User: A lone phenylalanine sits among the leucines at the tail of my target, a DUF1931 domain-containing protein from Massilia sp. KIM. How does this 66-residue minibinder meet it?

Target: MAVMNIPKFERFFRAAASLDIDKEDLRRYDEFVNREIADLLVRGQATAKANDRDVIEPHDLPITKGLQESIHAFRALDEDIALQDVLDQLTRLPVLDMEYSDETRARLPEIAGGLSVALARSFKIVDPDLKNPMSRDWDKAFKLFDLLL

Starting binder: DEDEEEEELVEDLRALAELYIELFGDSEEDAIVEAILKKYEEIKAKYRNFSREEIERILREIAREI

This is the structural model for those sequences.
Amino acid sequence: MAVMNIPKFERFFRAAASLDIDKEDLRRYDEFVNREIADLLVRGQATAKANDRDVIEPHDLPITKGLQESIHAFRALDEDIALQDVLDQLTRLPVLDMEYSDETRARLPEIAGGLSVALARSFKIVDPDLKNPMSRDWDKAFKLFDLLL
Amino acid sequence: DEDEEEEELVEDLRALAELYIELFGDSEEDAIVEAILKKYEEIKAKYRNFSREEIERILREIAREI
Repeated sequence: MAVMNIPKFERFFRAAASLDIDKEDLRRYDEFVNREIADLLVRGQATAKANDRDVIEPHDLPITKGLQESIHAFRALDEDIALQDVLDQLTRLPVLDMEYSDETRARLPEIAGGLSVALARSFKIVDPDLKNPMSRDWDKAFKLFDLLL
Repeated sequence: DEDEEEEELVEDLRALAELYIELFGDSEEDAIVEAILKKYEEIKAKYRNFSREEIERILREIAREI
């Protein structure tokens, strides 16, 4: 596992939702991001196959309207942080039976960024006074995303 | 206690409804209720004392409020 750039990570969560995320949370965050990205790609593979294609394109990914808005929010937040560069290193491509287009691969860091905005906001949705998510807060967030996505 | 269990259910359903709006960008009452009730069996496993109709009623109250 590559070591994440802790300062960029901390600045992002502070900017996105006034959260103090520390280095102990990085393992949970890594798990969240790669789990959600893998799910999107598996579903994207199903869409490409259903349309008789052998390459996953960006439009095969089930990007909801809300996630599109979160991606836009991520771009704005990240102008001064550059977390996208860390996410490019963090995001692992699952081994699938199908190839990824260059455009799909290029989009994954900002999609992970949008998911990160949604994750950060979910902590405050559950507990508006939360400042430092603990293990139980991460567990709750995972369960909520599992139910909805 | 029954009141504490209902309060916990309401808190969980509110969190799900608000996150649904965040993820899907759709704040329509029926959309929220339909999406969350698809997961009724998972909700029932935690909140066994509440019927589907009671959960739906609470969800509609929440969706109108938020």

Expert: Every structure and outcome here is computed, and none is measured. The binder's first helix lies against target L144, F145, L147, L148 and L149, and its second also reaches L147. Each round is compared with the template, the best design so far.

User: Round 1 is L19->R. Binder L19 rests against target S122, L144, F145 and L148. What happens?

Expert: The replacement is predicted to be strongly deleterious, with no reliable binding pose. Burying a charge among these mostly oily side chains is probably too costly.

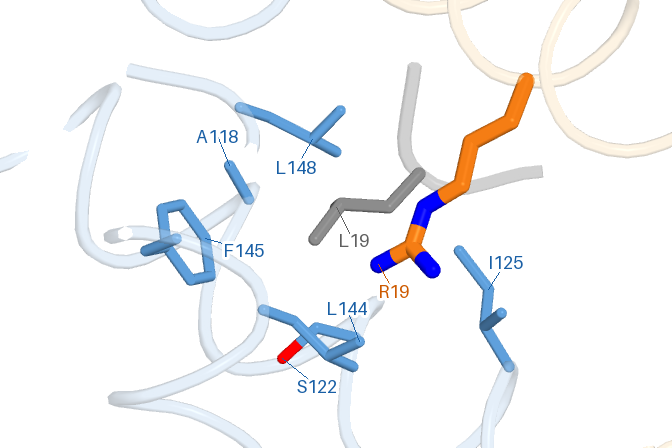
L19->R, overlaid on the earlier pose near target L144, F145 and L148, with the old side chain gray, the new orange and target residues blue. Dashes in these pictures mark polar contacts in a single prediction; a bond that most other predictions lack is treated as absent in the text.

User: What about D12->F? The aspartate forms a salt bridge with target K140.

Expert: This is predicted to be beneficial and becomes the template. F12 lies against target K143, L144 and L147, and covering that nonpolar surface likely outweighs an exposed salt bridge.

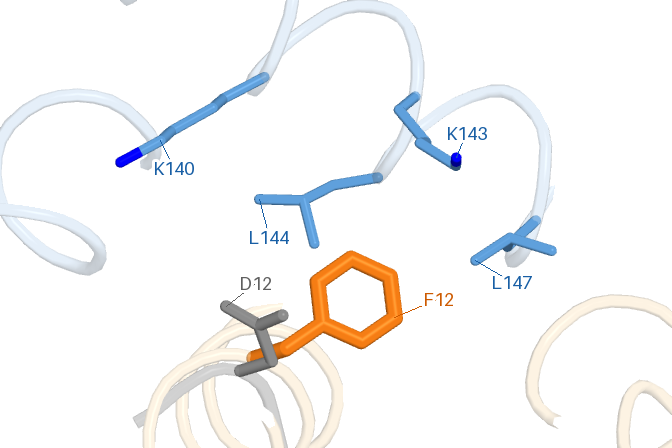
D12->F beside target K140, K143, L144 and L147.

User: Round 3 combines E18->Q, F24->L and K39->R. The old residues touch target I125, T64 and L149, and L147, respectively.

Expert: Together they are predicted to be very harmful. No convincing complex emerges, so the blame cannot be assigned.

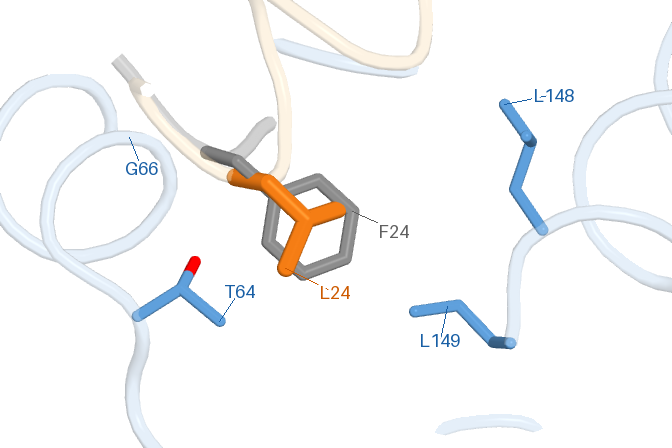
F24->L near target T64 and L149.

User: And F24->E, I36->L and K39->Y? F24 and K39 keep those contacts in the template, while I36 grazes target L148.

Expert: This set is also predicted to be severely deleterious, leaving the pose uncertain. Glutamate may suit the oily target L149 poorly, but it is not tested alone.

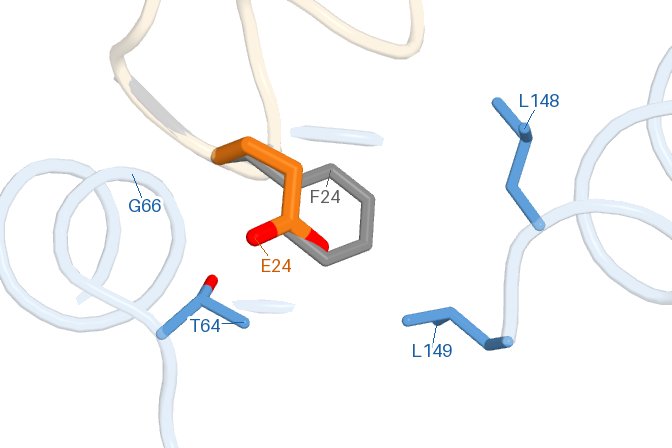
F24->E near target T64, L148 and L149.

User: Round 5 is L23->Y. The leucine nestles against target F145, L148 and L149, and hydrogen-bonds with the backbone at T64, G66 and L67.

Expert: Tyrosine is predicted to be very harmful. The hydrogen bonds survive and the ring reaches target L115, but it loses L148, while binder L19 loses target S122. The extra bulk probably shifts the helix.

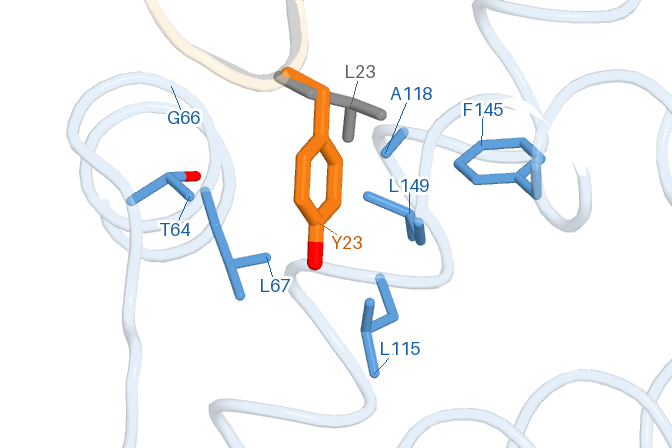
L23->Y among target T64, L67, L115, F145 and L149.

User: How about L16->V, E18->V and Y20->L? L16 touches target L144, L147 and L148, E18 touches I125, and Y20 meets L148.

Expert: The trio is predicted to be strongly deleterious, and no dependable pose remains. Smaller side chains may leave gaps, and valine favors helices less, though the causes cannot be separated.

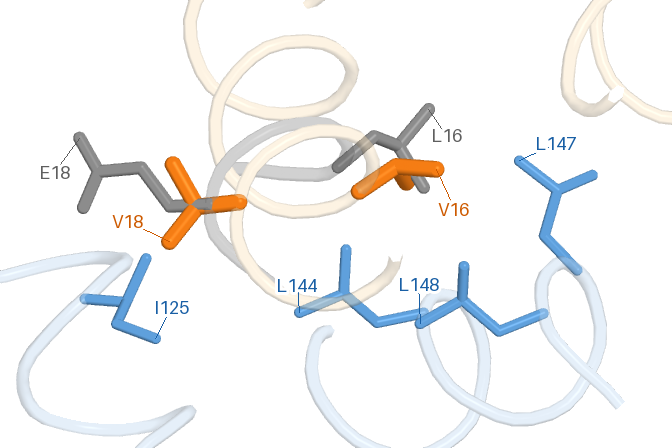
L16->V and E18->V facing target I125, L144, L147 and L148.

User: Round 7 tries L16->M alone, against those same target leucines.

Expert: It is predicted to be harmful. Methionine keeps the same partners, so contacts do not explain the loss; its greater flexibility might.

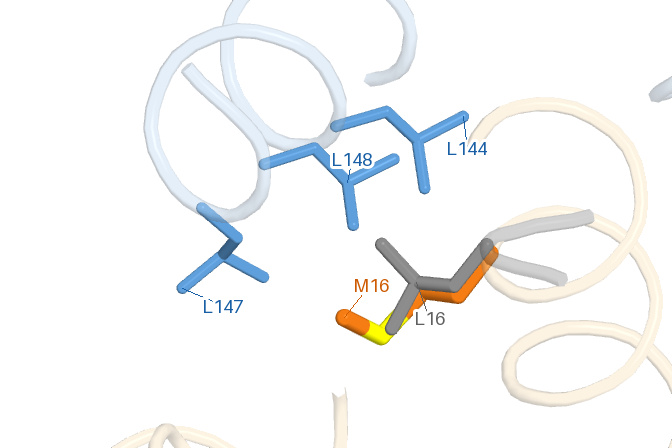
L16->M against target L144, L147 and L148.

User: What does E22->V do? The glutamate pairs with target R121.

Expert: Valine is predicted to be helpful and joins the template. It gives up the salt bridge and settles against target A118, suggesting that a compact nonpolar group suits this spot.

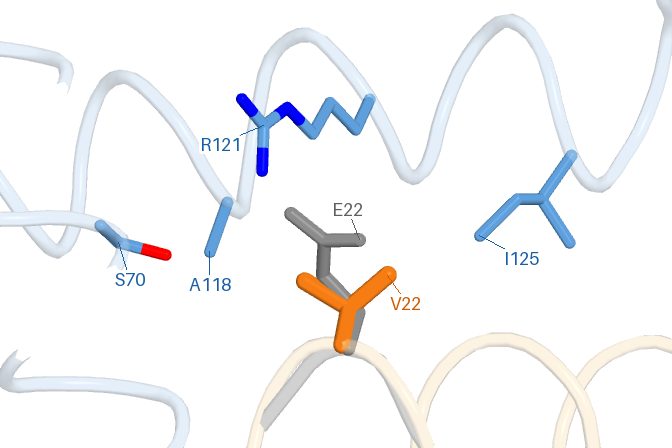
E22->V near target A118 and R121.

User: Round 9 brings E7->R, K39->R and K46->D. Of the old residues, only K39 steadily touches the target, at L147.

Expert: The combination is predicted to be beneficial, and all three are carried forward. R39 still touches target L147 and hydrogen-bonds to the backbone of D146 and L147. D46 forms a salt bridge with target K143, while R7 has no lasting contact. The new polar links plausibly help, even though binder E42 now sits near the like-charged target D146, but no single replacement can take the credit.

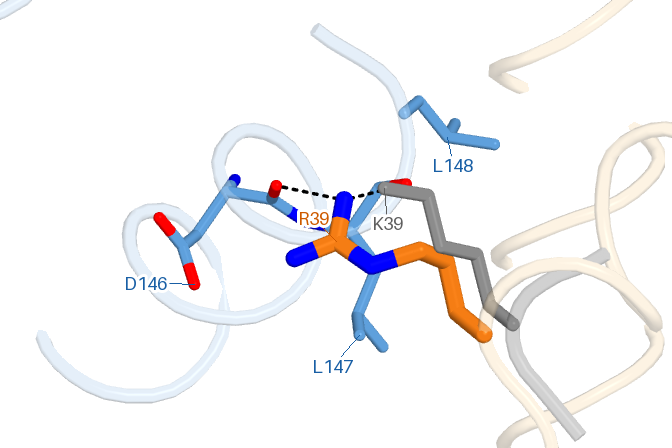
K39->R beside target D146, L147 and L148.

User: What of A15->L, L23->T and G25->Q? A15 touches target L144, L23 sits against F145, L148 and L149, and G25 brushes K65 and G66.

Expert: These are predicted to be very harmful, with no trustworthy pose. Threonine might underfill the space at 23, or the larger residues might crowd their neighbors.

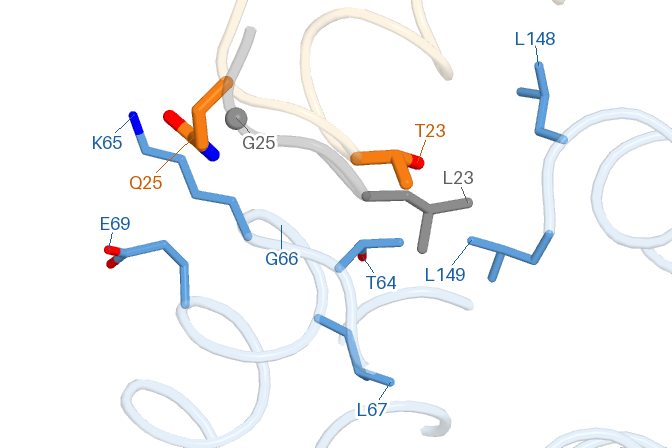
L23->T and G25->Q near target T64, K65, G66, L148 and L149.

User: Round 11 is just A15->S, next to target L144.

Expert: Serine is predicted to be neutral, so the template keeps alanine. The contact persists, presumably because the two are similarly small.

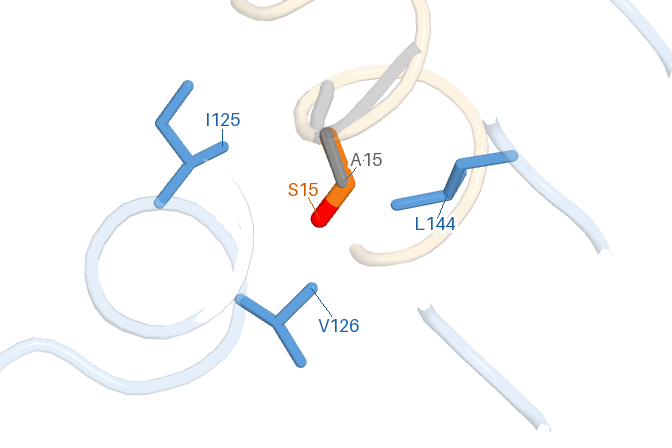
A15->S near target I125, V126 and L144.

User: And R60->Y, in the third helix, which has no steady contact at that position?

Expert: That is predicted to be harmless, without earning a place in the template. Y60 also stays clear of the target, which likely explains it, although binder F24 loses touch with target L149.

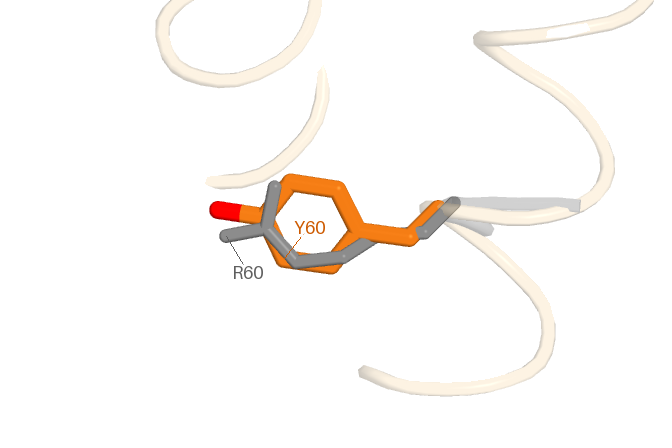
R60->Y, with no target residue near enough to draw.

User: Round 13 has F12->E, A15->F and R39->K. F12 covers target K143, L144 and L147, A15 meets L144, and R39 bonds to the backbone of D146 and L147.

Expert: The group is predicted to be severely deleterious, and the model cannot place the binder with confidence. Lost nonpolar cover, crowding at 15 and lost hydrogen bonds could each contribute.

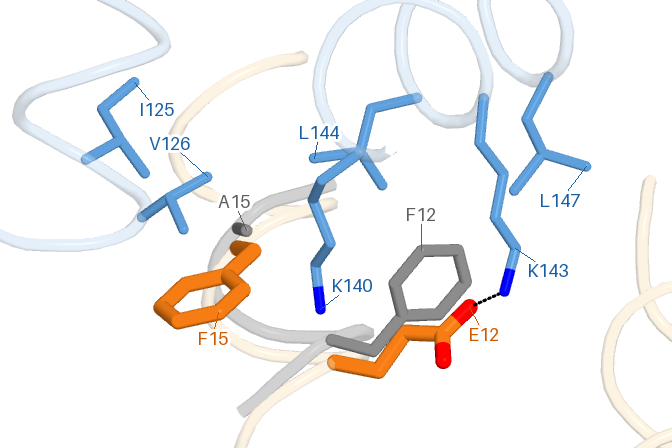
A15->F and F12->E near target V126, K143, L144 and L147.

User: What about E42->V? The glutamate leans on target L147, close to the acidic D146.

Expert: The swap is predicted to be neutral and is not kept. Valine retains the L147 contact and removes the like-charge pairing, so that repulsion seems to cost little.

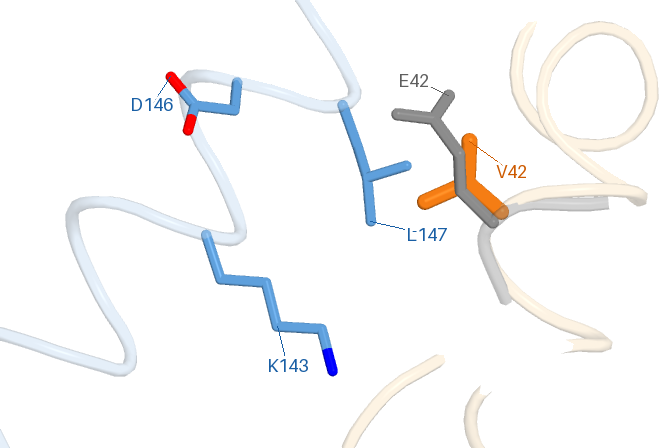
E42->V beside target D146 and L147.

User: Round 15 joins A15->S with E28->M and E34->N. Only A15 has a steady partner, target L144.

Expert: They are predicted to be harmless but bring no gain, so the template stands. S15 still meets target L144, M28 and N34 form no lasting contacts, and binder E42 is no longer close to target D146. The interface probably changes too little to matter.

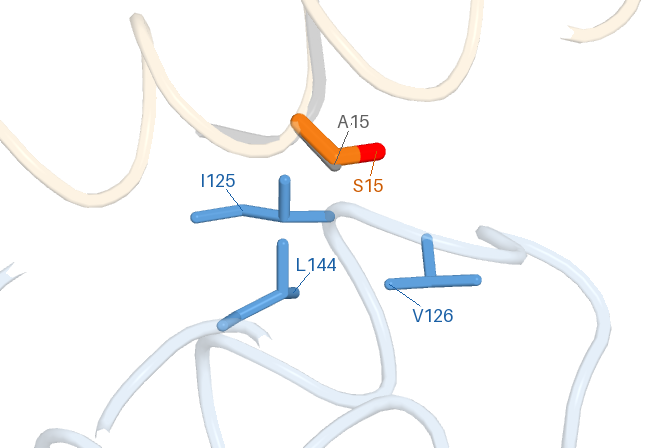
A15->S next to target V126 and L144.

User: And F24->L by itself, where the ring touches target T64 and L149?

Expert: Leucine is predicted to be deleterious. It keeps T64 but loses L149. The ring may fill this edge better, though that contact also vanishes in round 12 without penalty, so it is not a full explanation.

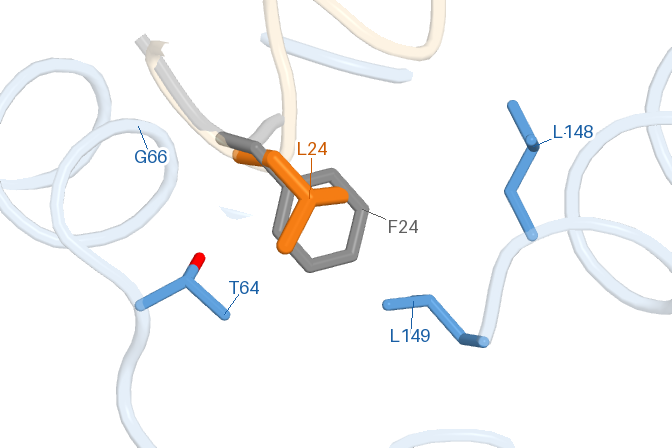
F24->L near target T64 and L149.

User: Which design comes out best, and what does this target want?

Expert: The round 9 template, carrying E7->R, D12->F, E22->V, K39->R and K46->D. It is predicted to be far better than the start, with a confidently modelled interface.

Best binder: DEDEEERELVEFLRALAELYIVLFGDSEEDAIVEAILKRYEEIKADYRNFSREEIERILREIAREI

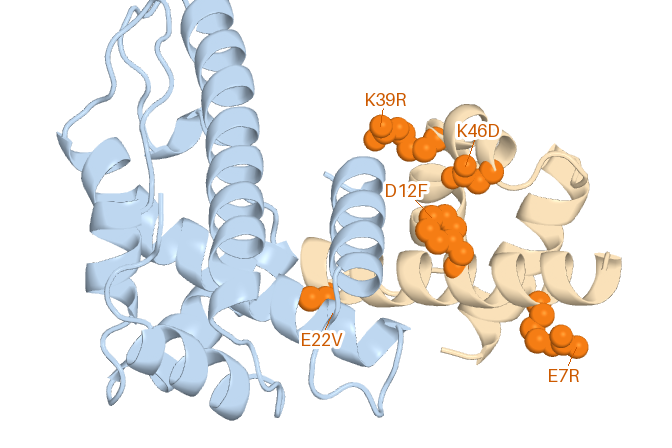
The final complex, with the target pale blue, the binder pale orange and the changed side chains as orange spheres.

The predictions favor a nonpolar first-helix face against target L144, F145 and L147 to L149. That means leucines at binder 16, 19 and 23, phenylalanines at 12 and 24, and valine at 22 against target A118. Alanine or serine fits at 15, while larger residues there appear only in unfavorable combinations. On the second helix, R39 and D46 are favored as part of a set, meeting the target's tail backbone and K143. Binder positions 28, 34, 42 and 60 tolerate the changes tried.

The predictions argue against arginine at 19, tyrosine at 23, methionine at 16 and leucine at 24: on this oily patch, shape appears to matter along with hydrophobicity.